Q: A glutamate in a loop of the target sits at the center of this site. The target is the sulfur carrier subunit of molybdopterin synthase from Bacteroidota: MIQLLFFGITQDIVKQHKIDLKIEKSILVSELKSMLFKQYPALKKFSTFAVAVNEKYATEDTLINDNDVVAIIPPVSGG

The starting binder is this nanobody: DVQLVESGGGLVQPGGSLRLSCAASGFVLELSNMGWFRQAPGKEREFIGAIGAGEGDTFYAISEKGRFTISRDNSKNTLYLQMNSLRPEDTAVYYCAKTRLGRPRSEEEFVYWGQGTLVTVSS

Predicted starting complex, target first:
Amino acid sequence: MIQLLFFGITQDIVKQHKIDLKIEKSILVSELKSMLFKQYPALKKFSTFAVAVNEKYATEDTLINDNDVVAIIPPVSGG
Amino acid sequence: DVQLVESGGGLVQPGGSLRLSCAASGFVLELSNMGWFRQAPGKEREFIGAIGAGEGDTFYAISEKGRFTISRDNSKNTLYLQMNSLRPEDTAVYYCAKTRLGRPRSEEEFVYWGQGTLVTVSS
Repeated sequence: MIQLLFFGITQDIVKQHKIDLKIEKSILVSELKSMLFKQYPALKKFSTFAVAVNEKYATEDTLINDNDVVAIIPPVSGG
Repeated sequence: DVQLVESGGGLVQPGGSLRLSCAASGFVLELSNMGWFRQAPGKEREFIGAIGAGEGDTFYAISEKGRFTISRDNSKNTLYLQMNSLRPEDTAVYYCAKTRLGRPRSEEEFVYWGQGTLVTVSS
């Protein structure tokens, strides 16, 4: 299980702050993003959101392992 | 490795101001729920306030009435506590703290602590 945390507008789109996701094996950030876009098409509008793994900013090639905490963070905006 | 190092404490006169710093390493401070606590001699540790991951919303213990302000500088990975209108009863060791990974910023979730910085408010 990994823990997905959604902030700002991404939380509004998903309607949850936290989602637990079962993974069978380690996945790339890019693979996670593809899964999220399929389930929540509205997230494509904010495709510039950042991803962090275990409180460190990640790239598309960052590996996500079981028990990781993954944050979905919209672009910086006012206020 | 999570490390928190407080600094900026010292002797200050009543009515004075002081800014405490908390240098963080091993994690991105902007992505973490962070807080400030203090412990006066012979007393239990007291929650001052917290700043939330992401948008950085702040929450304060009601007794502070705007005298204390929590902020952060994400480019320096540093948390601040600005203290104004200081009183002798503010004399304490001040600690910055971080929650467990993925936990809310409630008082009981803070488990990573710095060593503290002493603030003495005295004539």

How do they meet?

A: Every structure and binding outcome here comes from computation rather than experiment. Numbering runs sequentially along each chain, not by an antibody scheme. That glutamate, target E55, forms a salt bridge with binder K98 and hydrogen bonds with binder S32 and V28. The binder also has its own E55.

Q: S32D changes the CDR1 serine bonded to target E55. How does it compare with the start?

A: It falls short in predicted affinity, with no reliable pose. An acid beside the target's glutamate probably repels it.

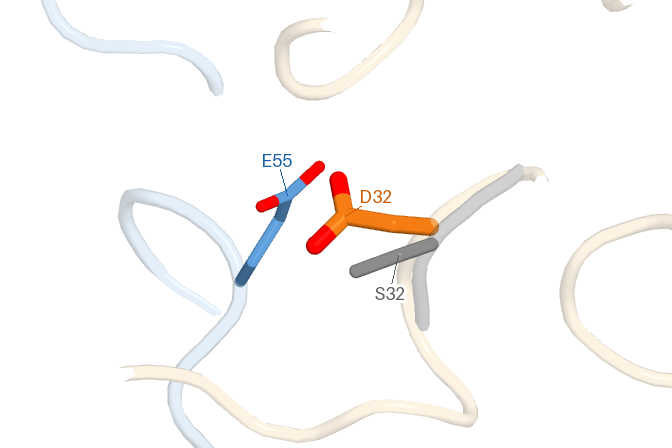
S32D laid onto the earlier pose near target E55, with the old side chain gray, the new one orange and target residues blue. In every panel, a dashed line is a polar contact in that particular model; a bond that most other predictions lack is treated as absent in the text.

Q: G102 in CDR3 grazes target Q3, L5 and V69. Is G102K a stronger or weaker candidate?

A: Weaker, the predictions suggest, and its placement is uncertain. Lysine may be too bulky so close to the target's strands.

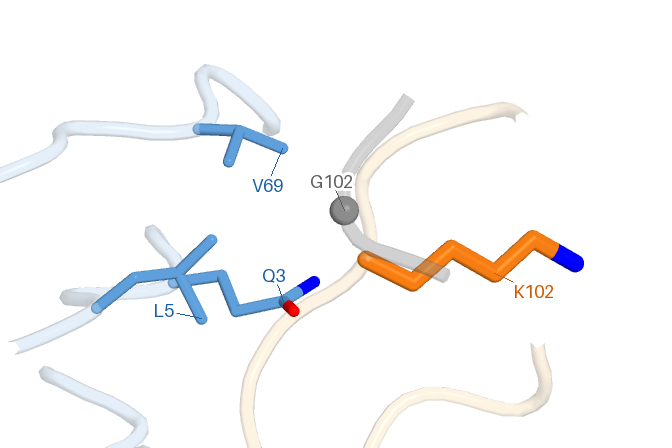
G102K laid onto the earlier pose near target Q3, L5 and V69.

Q: E30 in CDR1 hydrogen-bonds to target Y57, and binder E55 in CDR2 brushes target G8. Which way does binding move with E30K+E55D?

A: Predicted binding stays about flat, so the start is kept. K30 skims target Y57, I73 and V76, D55 has no steady partner, and binder L31 loses its packing on target K56 and Y57. Neither glutamate seems essential.

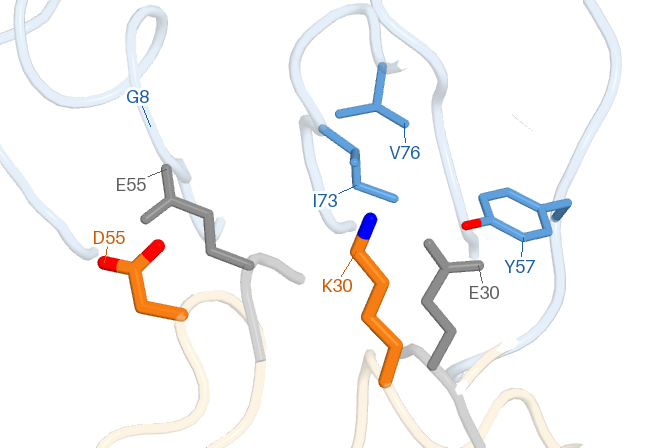
Binder E30K+E55D with target G8, Y57, I73 and V76.

Q: D57 in CDR2 has no lasting target contact. Would dropping D57E mean missing a better binder?

A: No, it is predicted to bind about the same. E57 finds no partner either, which probably explains the tie, although binder E30 loses its bond to target Y57 and binder L31 its packing on target K56.

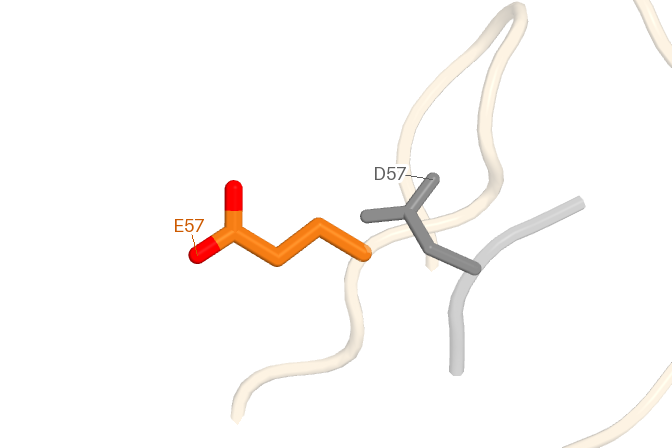
D57E, with no target residue close enough to draw.

Q: L31 in CDR1 rests against target A52, E55, K56, Y57 and I73, and L101 in CDR3 against target N54, E55 and V69. What does L31F+L101D do to affinity?

A: It reduces predicted affinity and leaves no dependable pose. The ring may crowd its niche, or the aspartate may repel target E55.

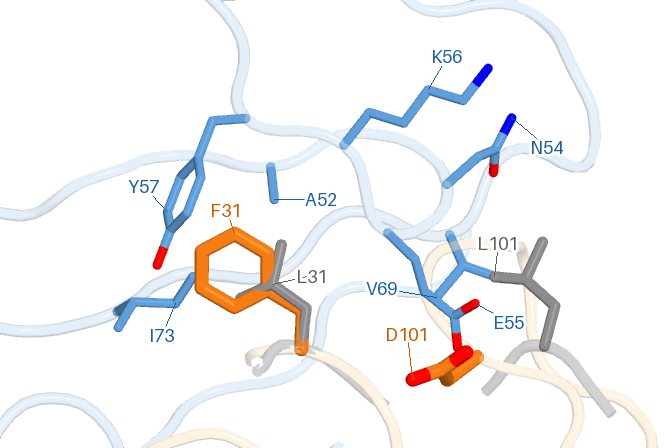
L31F+L101D laid onto the earlier pose near target E55, Y57, V69 and I73.

Q: V28 in CDR1 bonds backbone to backbone with target E55 and leans on it and on target Y57. How does V28T compare?

A: It is predicted to trail the start, with no clear placement. Threonine has nearly valine's shape, so the spot may prefer a nonpolar side chain.

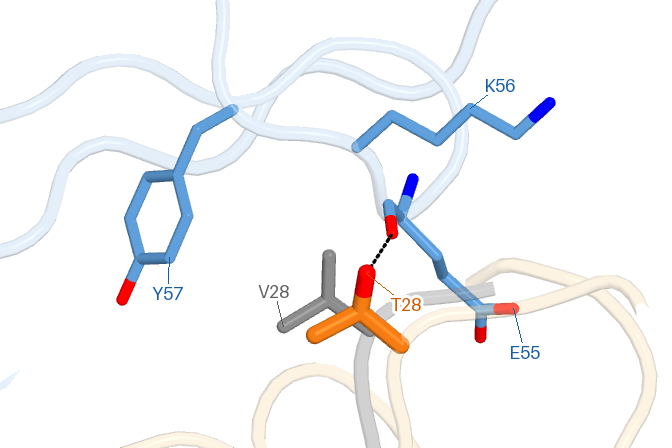
V28T with target E55, K56 and Y57.

Q: V28H+G102L replaces that valine and the glycine near target L5. Stronger or weaker?

A: Weaker, as modelled, and without a settled pose. Added bulk at either position could be responsible.

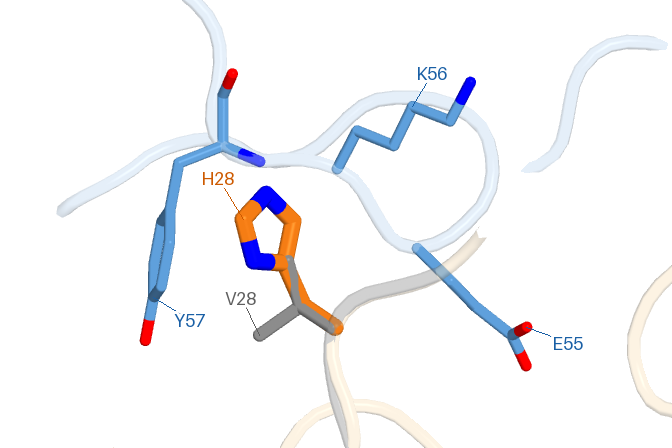
V28H laid onto the earlier pose near target E55, K56 and Y57.

Q: E30I+L101R changes the glutamate bonded to target Y57 and the leucine against target V69. Where does binding go?

A: Downward in the predictions, with the pose unresolved. Since E30 appears replaceable, a poorly fitting arginine is the likelier cause, though it is not isolated.

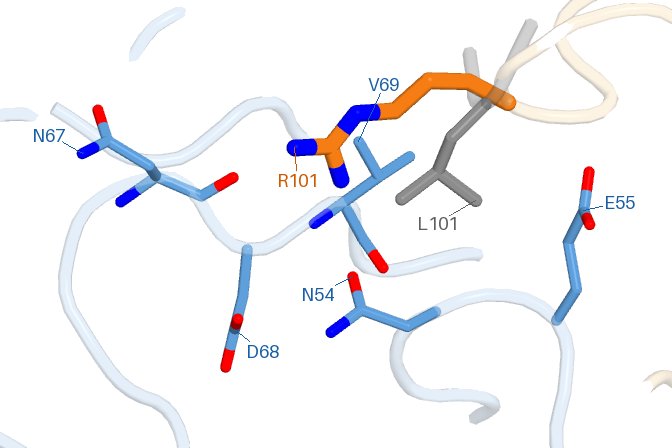
L101R laid onto the earlier pose near target N54, E55 and V69.

Q: F27 in CDR1 only brushes target E55, while binder E30 bonds to target Y57. Would skipping F27I+E30F cost a better binder?

A: No, expected binding declines, and no firm pose emerges. Losing the ring at 27 or adding one at 30 could disturb the loop.

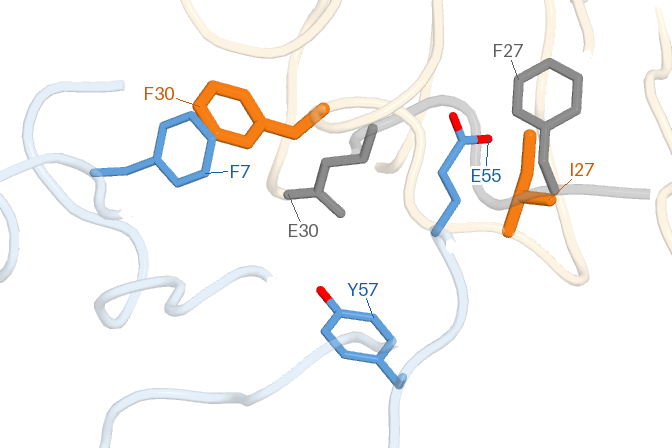
F27I+E30F with target F7, E55 and Y57.

Q: What does L101P do to affinity, given the leucine's packing against target N54, E55 and V69?

A: It raises predicted affinity, making this the best design so far. Proline touches the same residues, while binder E30 loses its bond to target Y57 and binder L31 its packing on target K56. The contacts don't explain the gain; proline may stiffen CDR3 in a suitable shape.

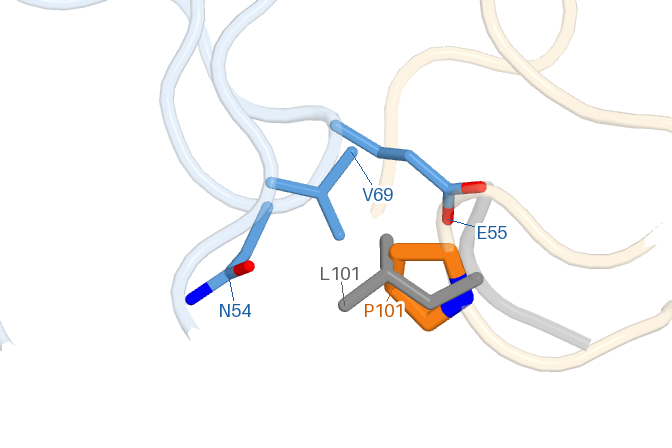
L101P with target N54, E55 and V69.

Q: Binder F27 grazes target E55, and G54 in CDR2 grazes target F7. How does adding F27Y+G54Y compare with L101P alone?

A: It is predicted to outperform it, and both swaps carry forward. Y27 settles against target E55, and Y54 covers target F7, I73 and P74. Burying that hydrophobic patch plausibly helps, but the credit cannot be divided.

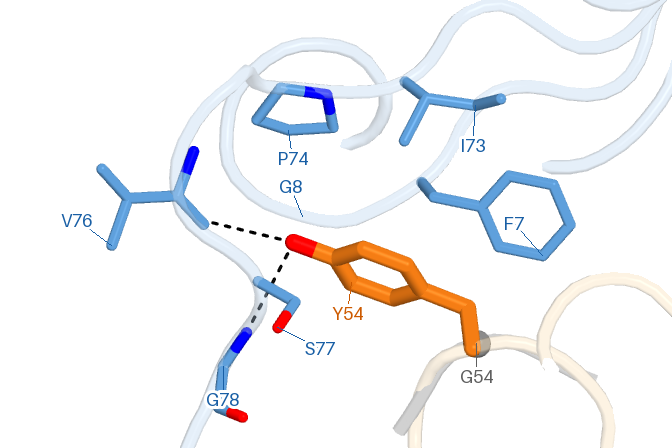
G54Y with target F7, I73, P74 and their neighbors.

Q: Binder S32 bonds to target E55, and binder P101 sits against target N54, E55 and V69. Is S32R+P101H stronger or weaker?

A: Far weaker by prediction, with no trustworthy pose. Both swaps put larger side chains around target E55, probably crowding it.

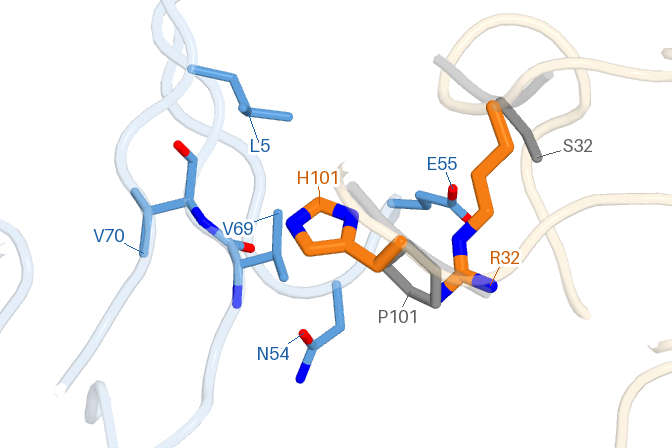
S32R+P101H laid onto the earlier pose near target N54, E55 and V69.

Q: S32A+Y54I changes that same serine and the tyrosine over target F7, I73 and P74. Which direction does binding move?

A: Upward, as computed, and this becomes the best design so far. A32 packs against target E55 in place of the hydrogen bond, and I54 keeps target F7 and I73. Binder L31 regains target K56 but leaves I73, and binder V28 stops packing against target E55. Compact nonpolar side chains may fit better, though either swap could drive the gain.

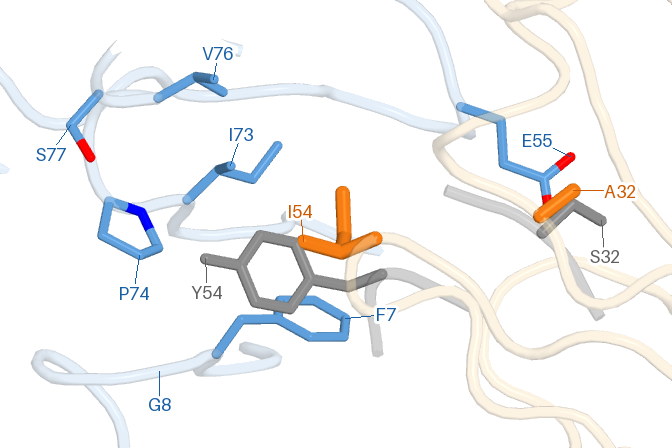
S32A+Y54I with target F7, E55, I73 and P74.

Q: G26 in CDR1 lightly touches target K56. Would leaving out G26Y mean missing an improvement?

A: No, predicted binding drops sharply. Y26 still only skims target K56, while binder E30 regains its bond to target Y57 and binder L31 gains packing on target A52. Those contacts don't account for the loss; the loop may need glycine's backbone freedom.

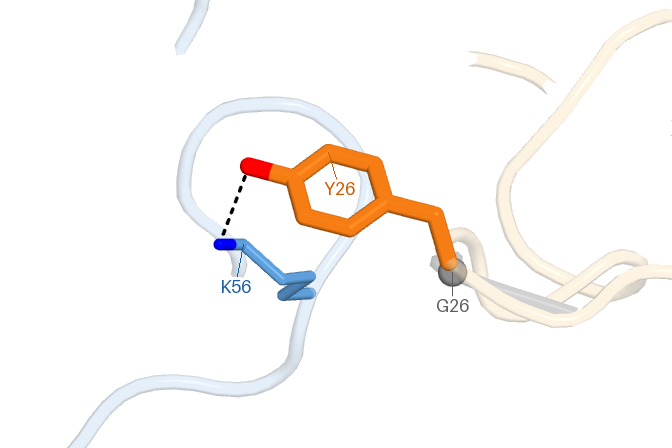
G26Y with target K56.

Q: Binder Y27 lies against target E55, and binder G102 near target Q3, L5 and V69. What does Y27E+G102Y do to affinity?

A: It greatly reduces modelled affinity, leaving the pose uncertain. E27 may repel target E55, and Y102 may lack room.

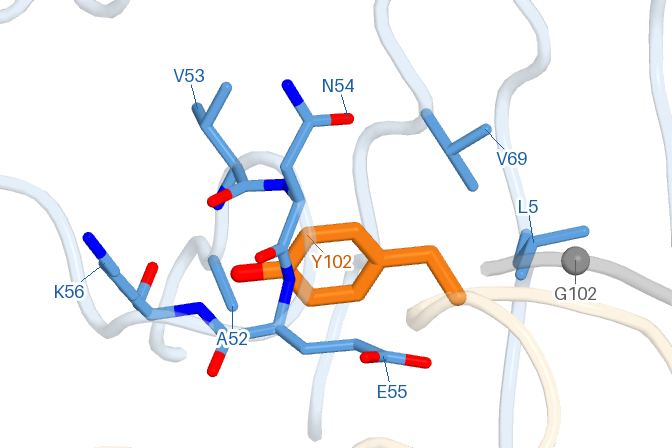
G102Y laid onto the earlier pose near target L5, N54, E55 and V69.

Q: Binder A32 nestles against target E55. How does A32K compare with the best design so far?

A: It falls far short in the predictions, with no reliable placement. Lysine could complement the glutamate, but binder K98 already does so. With aspartate also unfavorable, position 32 seems to need something small and uncharged.

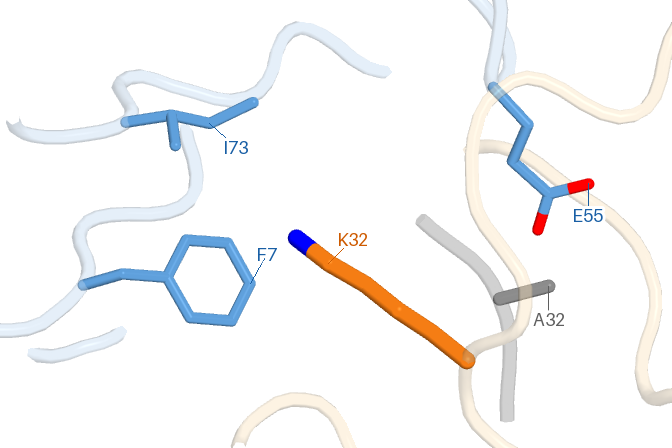
A32K laid onto the earlier pose near target F7, E55 and I73.

Q: G26D+G102R replaces the glycines that brush target K56 and target Q3, L5 and V69. Stronger or weaker?

A: Much weaker, according to the predictions, and without a clear pose. Each glycine also fares poorly when replaced alone, so both swaps may contribute.

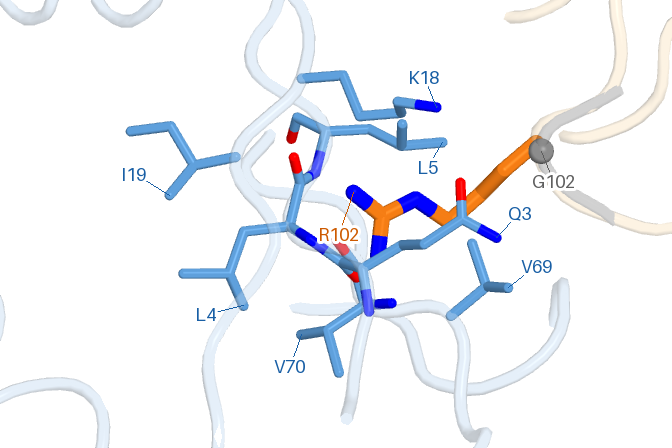
G102R laid onto the earlier pose near target Q3, L5 and V69.

Q: Binder L31 now rests on target E55, K56 and Y57. Which way does L31K move binding?

A: Steeply downward, as modelled, with no convincing pose. Lysine probably sacrifices leucine's snug packing and brings positive charge near target K56.

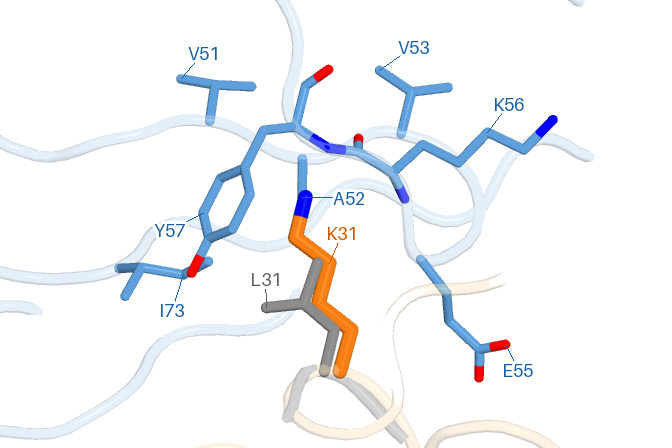
L31K laid onto the earlier pose near target E55, K56 and Y57.

Q: Which variant ranks highest overall?

A: The one carrying F27Y+S32A+G54I+L101P, predicted to bind far better than the start and with a confidently modelled interface: DVQLVESGGGLVQPGGSLRLSCAASGYVLELANMGWFRQAPGKEREFIGAIGAIEGDTFYAISEKGRFTISRDNSKNTLYLQMNSLRPEDTAVYYCAKTRPGRPRSEEEFVYWGQGTLVTVSS

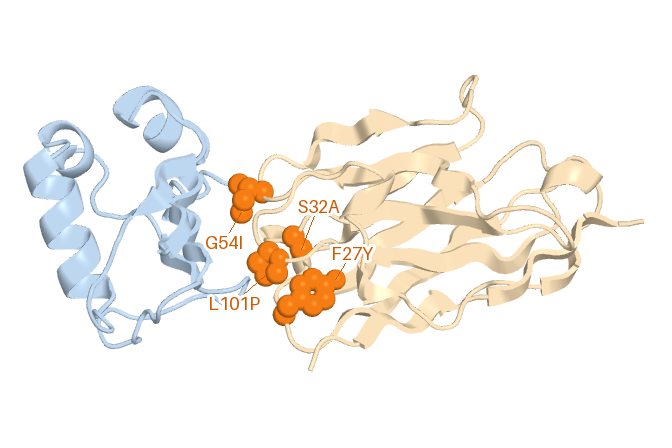
The whole final complex, with the target pale blue, the binder pale orange and side chains that differ from the start as orange spheres.

Q: What does this target want from a binder?

A: The predictions favor enclosing target E55 with a salt bridge from binder K98, a backbone hydrogen bond from V28, and packing from an aromatic Y27, a nonpolar L31, a small A32 and a rigid P101. Binder V28 and L31 also cover target Y57, and binder P101 reaches target V69. In CDR2, they favor nonpolar A53 and I54 over target F7, with I54 extending to target I73. Binder E55 bonds to the backbone of target G8.

They disfavor charge at binder positions 31 and 32, a polar side chain at 28, and replacing the glycines at 26 and 102. Charged residues or histidine at binder 101 also look unfavorable, though they appear only alongside other swaps.